# Side-chain swaps in a minibinder for a clostridial sigma factor

The target was a sigma-70 family RNA polymerase sigma factor from Clostridium.

Target sequence: MSSRIKDKKIENIVSMYYADMQNAEAYESKVRYYNENKHRMKRDFTKEIQDIKEIVSEIRFKNKHLEEIINSLAPEEKKYVELKYKCKFSVTQIEDKMYIKDRSYYRIRKKILNHLDSALYLN

Starting binder sequence: MKKLLKGVSSMPFAPDLTEKDFEKIFEEVFNELEKKGAIKGGKTLLSDEQMKEIIRPIVEKNLKKLKIKLNPKFIDHSIDYLLFRAKRMA

Folding the sequences together gives this model.
């Protein structure tokens, strides 16, 4: 697999990770809403809450190892990963927020992709 | 056997592994756990470590067949996740 294709695959994995974690957080917020408002509601939502908790449990277990990998990154690298893959900022926006220029941007990107490649694959 | 929960992202459960291939691996895992008496009548009858010993060769065989080369720690995670799923569907 070419290095460019593998880099894009790794980037997609990280982007989908954040999508999953954001979905889990949204589901957890829904459970909190039900619990905080249950005496104002005319219906019992116990089954819906349990179903949501099972979905959240699945999402979080599936992503547990990737979360550990991302959390092990250096602080500068974690900031880059959040800005690029969670927040989806442009190169220029990331450079502005991190106070870096192109050379540092692409050095950090390469370092992160190399770390993720080693953590995900056998090389 | 229950399908993946609705509302869960279609993200692959492991790098390079499609959901379709994962479901086939899980079916093979669950059938072997039943065959070896690890799961019966909705109960888990073997320890987690005994069940992982059953799961591991199935995972490694299928990854080799699919030509997927994962970091060993990620393979360990995949085994843990398959066990998690098997216990929920028991």
């Amino acid at each position: 697999m070419s290095s460019r294709i593998k880099d894009k695959k790794i980037e997609n994995i990280v982007s989908m990770y954040y999508a999953d974690m954001q979905n889990a957080e949204a589901y957890e917020s829904k459970v909190r809403y039900y619990n905080e408002n249950k005496h104002r509601m005319k219906r019992d939502f116990t089954k819906e809450i349990q179903d949501i908790k099972e979905i959240v449990s699945e999402i979080r277990f599936k992503n547990k190892h990737l979360e550990e990998i991302i959390n092990s990154l250096a602080p500068e690298e974690k900031k880059y990963v959040e800005l690029k893959y969670k927040c989806k900022f442009s190169v220029t926006q990331i450079e502005d927020k991190m106070y870096i220029k192109d050379r540092s941007y692409y050095r950090i990107r390469k370092k992160i992709l190399n770390h993720l490649d080693s953590a995900l694959y056998l090389n | 056997m229950k399908k993946l929960l609705k509302g869960v992202s279609s993200m692959p459960f492991a790098p390079d592994l499609t959901e379709k291939d994962f479901e086939k691996i899980f079916e093979e895992v669950f059938n072997e756990l039943e065959k070896k008496g690890a799961i019966k009548g909705g109960k888990t009858l073997l320890s987690d470590e005994q069940m992982k010993e059953i799961i591991r060769p199935i995972v490694e065989k299928n990854l080799k067949k699919l030509k997927i080369k994962l970091n060993p720690k990620f393979i360990d995670h995949s085994i843990d996740y398959l066990l998690f799923r098997a216990k929920r569907m028991a």

All structures and outcomes described here were computed, and the effects, though plausible, have not been checked by experiment.

## P12G

The binder swap P12G left the ranking essentially unchanged. This loop proline had no persistent contact with the target, and glycine only grazed target K62 and N63. The rigid ring appeared dispensable, but the starting sequence remained the working design.

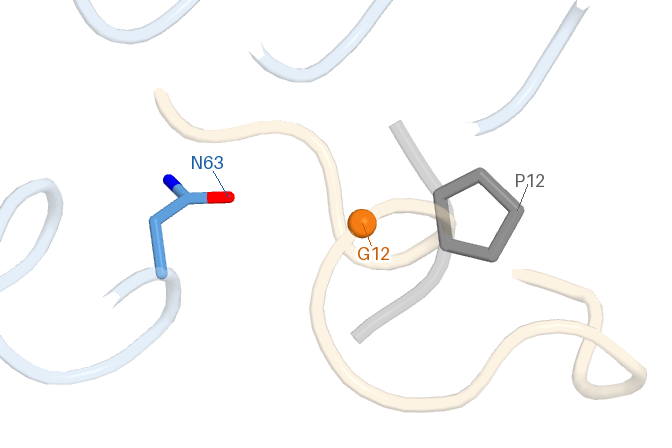
P12G near target N63, with the old binder overlaid on the new pose; in close-ups, old side chains are gray, new ones orange and target residues blue. Dashes in these pictures mark polar contacts in a single prediction; the text follows the consensus of the predictions, so the two can differ.

## L4I, Y81F and R85T

With L4I, Y81F and R85T, predicted affinity decreased sharply. In the binder's third helix, Y81 had hydrogen-bonded to target E58, and R85 had formed a salt bridge with it. Phenylalanine still lay against target E58, F61 and K62 but lacked the hydroxyl, while the short, neutral threonine lost contact. Loop residue I4 merely brushed E58. Depriving that carboxylate of polar partners was a likely cost, although no swap was tested alone.

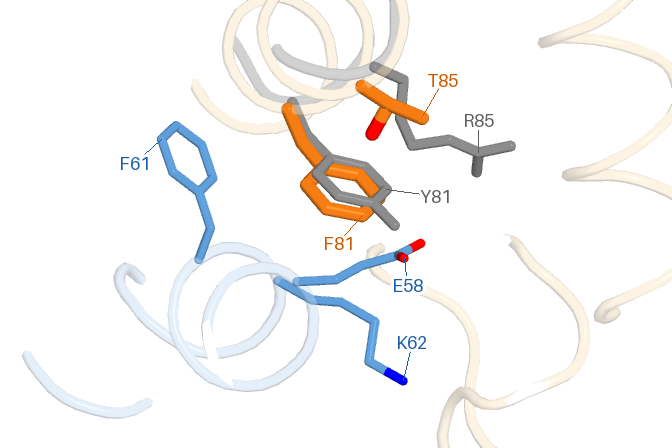
Y81F and R85T with target E58, F61 and K62.

## F13Y, P15T and R85K

The design carrying F13Y, P15T and R85K ranked lower. Binder loop residue 13 left target K62 for H65, L66 and L120, gaining backbone hydrogen bonds. Nearby, P15 had nestled against target I13, L120 and Y121, whereas threonine reached I13 and M16. Binder D16 also lost hold of target Y121. Since K85 preserved the salt bridge to target E58, the rearranged loop seemed the likelier problem.

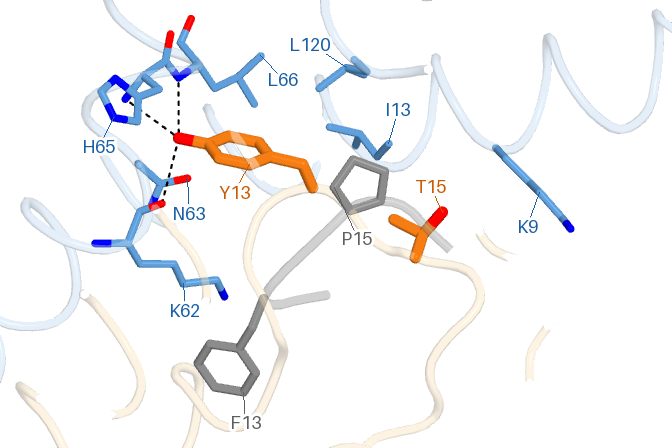
F13Y and P15T with target K9, I13, K62, N63, H65, L66 and L120, the old binder overlaid on the new pose.

## M11F

On its own, M11F came out behind in the prediction. The binder's methionine had lightly touched target K62, and phenylalanine found no lasting partner. Binder D16 lost its packing against target K9 and Y121 and its hydrogen bond to Y121, suggesting that the stiff aromatic group disturbed the loop further along.

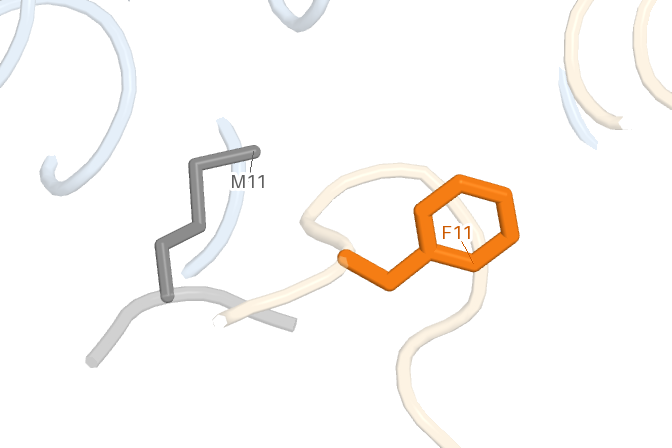
M11F, with the old binder overlaid on the new pose and no target residue near enough to draw.

## L4G, P72I and D80V

Combining L4G, P72I and D80V made the modelled interface deteriorate severely. Binder L4 had lacked a stable contact, while in the third helix P72 had skimmed target L122 and D80 had rested against F61. The variant could not be placed reliably, so no new contacts explained the result. Valine's weak preference for helices was one possible factor.

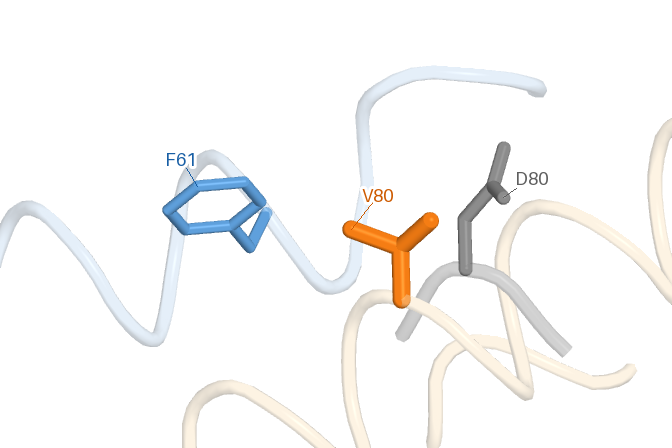
D80V beside target F61.

## D16Q, H77T and R85K

The swaps D16Q, H77T and R85K were predicted to destabilize the complex greatly. Binder D16 had formed a salt bridge with target K9 and a hydrogen bond with Y121. Binder H77 had lain against target F61 and H65 and hydrogen-bonded to the K62 backbone. Glutamine lacks aspartate's charge and threonine lacks histidine's reach, though lysine could in principle still pair with target E58. With the new pose uncertain, these explanations remained conjecture.

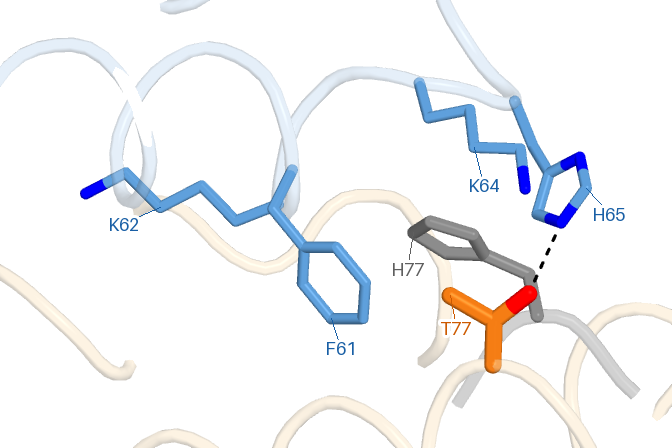
H77T with target F61, K62, K64 and H65.

## L5H

The single swap L5H ranked higher. In the binder's N-terminal loop, leucine had only grazed target E58, whereas histidine settled against I55. Its flat, partly polar ring may have suited a hydrophobic spot flanked by glutamates. Although binder R88 lost its salt bridge to target E54, this became the working design.

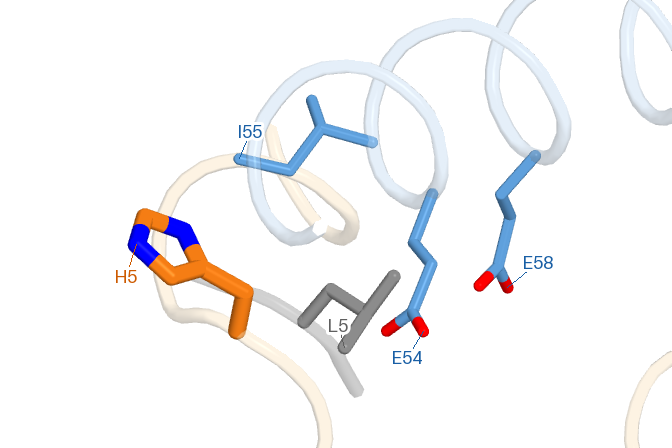
L5H with target E54, I55 and E58.

## K73T, F84H and R88K

Predicted affinity decreased with K73T, F84H and R88K, all in the binder's third helix. T73 gained a hydrogen bond to target H65. F84 had covered target S57, E58 and F61, while histidine kept F61 and hydrogen-bonded to E58. K88 formed salt bridges with target E54 and E58 but lost arginine's hydrogen bond to the E54 backbone. Binder H77 also slipped off target F61. The added polar contacts apparently did not repay these losses.

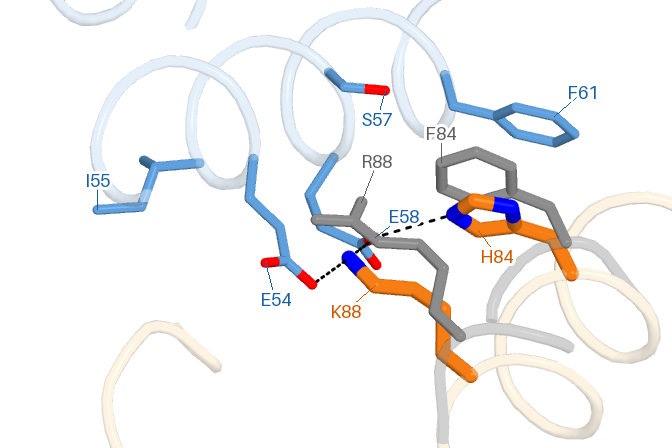
R88K and F84H with target E54, I55, S57, E58 and F61.

## F74Y

F74Y made no clear difference to the ranking. In the binder's third helix, phenylalanine had sat against target H65, I69 and L120, and tyrosine retained H65 and L120. The site seemed to tolerate a hydroxyl without rewarding it, and the swap was set aside.

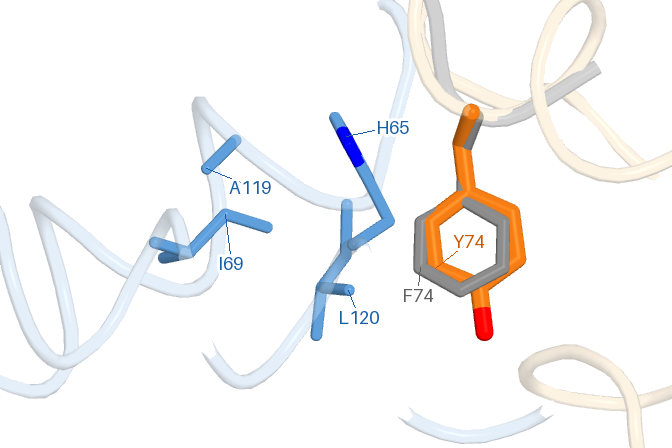
F74Y with target H65, I69, A119 and L120.

## M11Q

The prediction was similarly indifferent to M11Q. In the working design, binder M11 lay against target M16. Glutamine instead hydrogen-bonded to target N63 and the I13 backbone, while keeping the main-chain bond to K62. Binder V8, D16 and F74 each gave up contact, perhaps offsetting the gains, and methionine stayed.

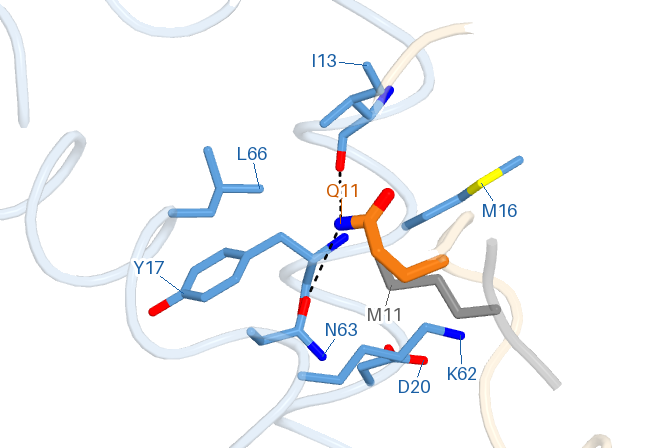
M11Q with target I13, M16, Y17, D20, K62, N63 and L66.

## K73R

With K73R, predicted affinity held about level. Both binder side chains only brushed target H65, so exchanging positive groups at the interface's edge offered little. Lysine was retained.

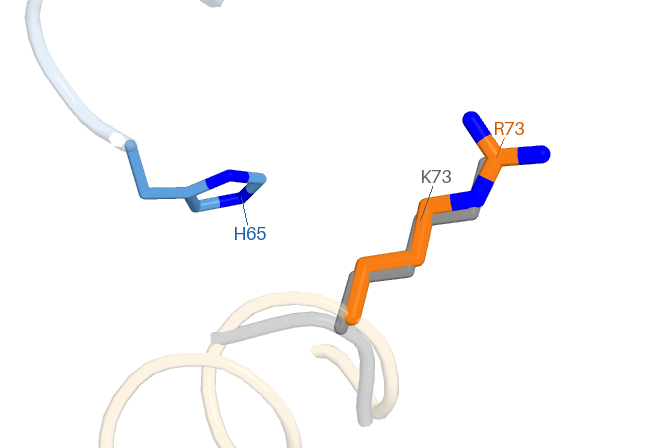
K73R beside target H65.

## L4N, P72I and F74L

The L4N, P72I and F74L design fell far behind in the prediction. Binder residue 4 still grazed target E58, I72 lost proline's faint contact with target L122, and L74 kept target H65 and L120 but not I69. Tyrosine had lost I69 harmlessly, so that alone was a weak explanation. Broader disruption may have mattered more: binder D16 separated from target Y121, and R85 lost its salt bridge to E58.

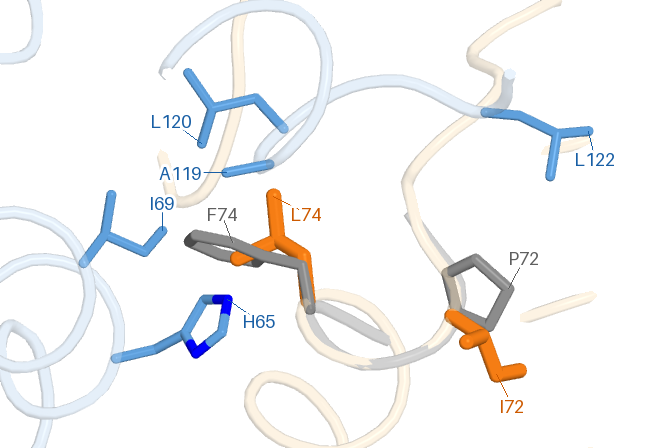
F74L and P72I with target H65, I69, A119, L120 and L122.

## L4H, M11L and D80W

Together, L4H, M11L and D80W ranked much lower. Previously, binder L4 had brushed target E58, M11 had engaged M16 and K62, and D80 had met F61. No dependable pose emerged for the variant. Tryptophan might have crowded F61, but contacts could not establish the cause.

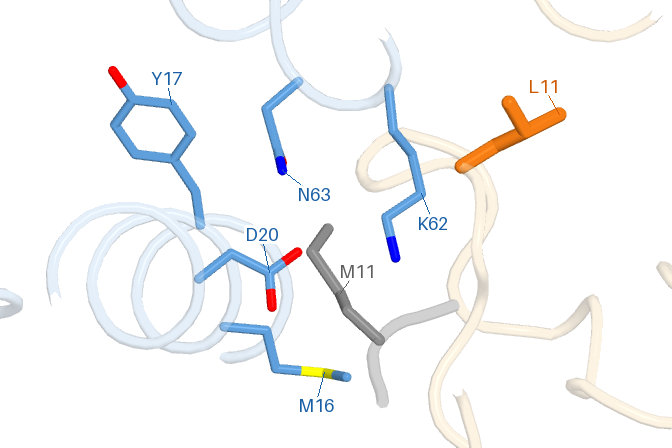
M11L with target M16, Y17, D20, K62 and N63, the variant overlaid on the earlier design's pose.

## V8I

The modelled interface deteriorated with V8I. The binder's loop valine had fitted against target I55 and E58, whereas isoleucine made only glancing contact with I59. One extra methylene apparently prevented the side chain from seating in the same place.

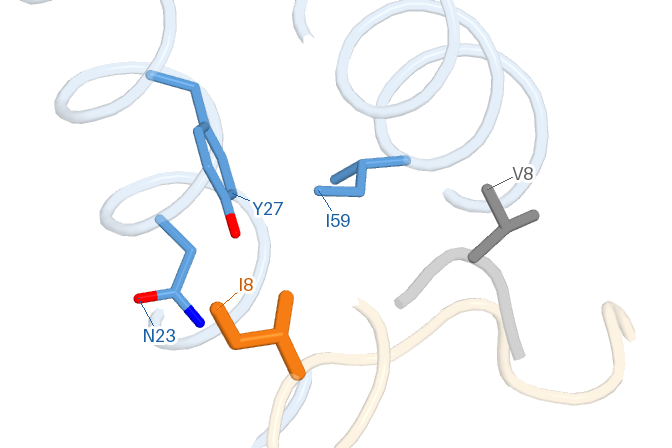
V8I with target N23, Y27 and I59, the old binder overlaid on the new pose.

## P12G, F13L and F74Y

Predicted affinity increased with P12G, F13L and F74Y, and all were carried forward. Binder G12 grazed target K62, L13 gave up phenylalanine's contact with it, and binder H77 gained packing there. Y74 again met target H65 and L120. P12G and F74Y had each been neutral alone, which pointed to F13L or a joint effect, but F13L was never isolated and the contacts gave no clear explanation.

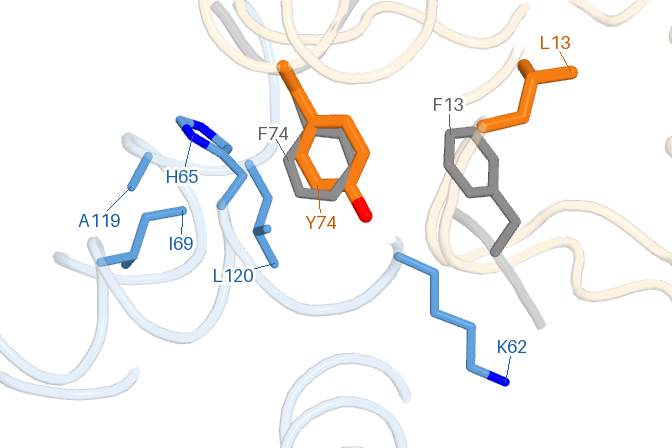
F74Y and F13L with target K62, H65, I69, A119 and L120.

## S78I

S78I was predicted to stabilize the complex and joined the working design. Neither residue at this position in the third helix made sustained target contact. Binder V8, however, now fitted against target I55, E58 and I59, while binder L70 and N71 left target Y121 and M11 left I13. Isoleucine may have acted indirectly, by improving the binder's internal packing.

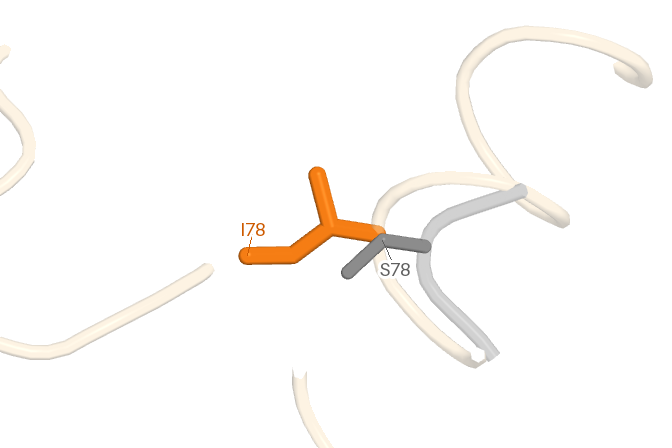
S78I, with no target residue near enough to draw.

## P15E

The P15E design ranked far lower. The binder's proline had occupied a hydrophobic patch formed by target I13, L120 and Y121, and glutamate abandoned it for K9 and N12. Binder M11 also lost its backbone hydrogen bond to target K62. As threonine had also left L120 and Y121, the patch seemed to prefer a compact, nonpolar ring, which may have braced the loop too.

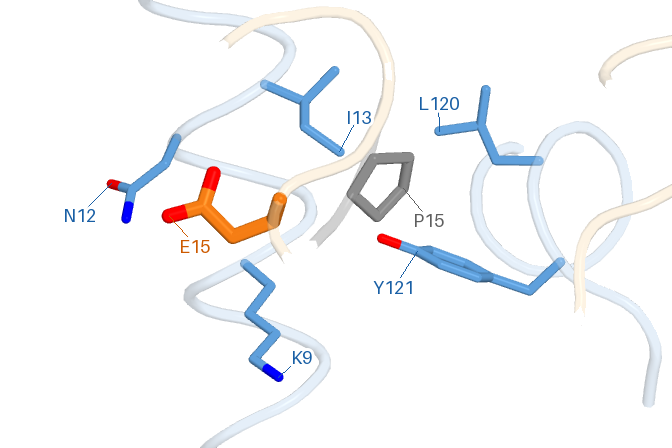
P15E with target K9, N12, I13, L120 and Y121.

## The final design

The best design combined L5H, P12G, F13L, F74Y and S78I. It ranked far above the start, with a confidently modelled interface in which binder L13 did contact target K62 and Y74 reached I69.

Final binder sequence: MKKLHKGVSSMGLAPDLTEKDFEKIFEEVFNELEKKGAIKGGKTLLSDEQMKEIIRPIVEKNLKKLKIKLNPKYIDHIIDYLLFRAKRMA

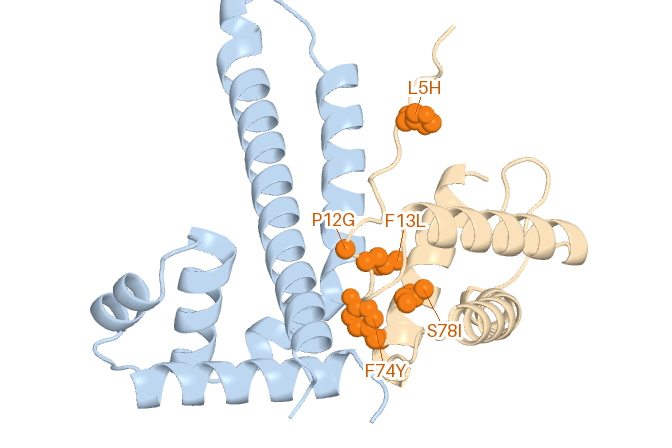
The final complex, with the target pale blue, the binder pale orange and side chains changed from the start as orange spheres.

## What this target wants from a binder

In the binder's loop, the predictions favor a small valine at 8 against target I55, E58 and I59, proline at 15 against I13, L120 and Y121, and aspartate at 16 opposite K9. Position 11 accepts flexible methionine or glutamine. Binder K69 and N71 hydrogen-bond to the backbone of the target's C-terminal end, though neither was varied.

Along the third helix, they favor an aromatic ring at 74, with H77, D80, Y81 and F84 around target F61 to H65. Y81, R85 and R88 supply hydrogen bonds and positive charge to target E54 and E58. Support for most of these helix positions comes from contacts and combined swaps. Histidine at 5 and isoleucine at 78 each helped the prediction as single swaps.

The predictions argue against enlarging V8, placing phenylalanine at 11, putting a negative charge at 15, or stripping target E58 of its partners. Extra hydrogen bonds gave no predicted advantage when they came with lost packing.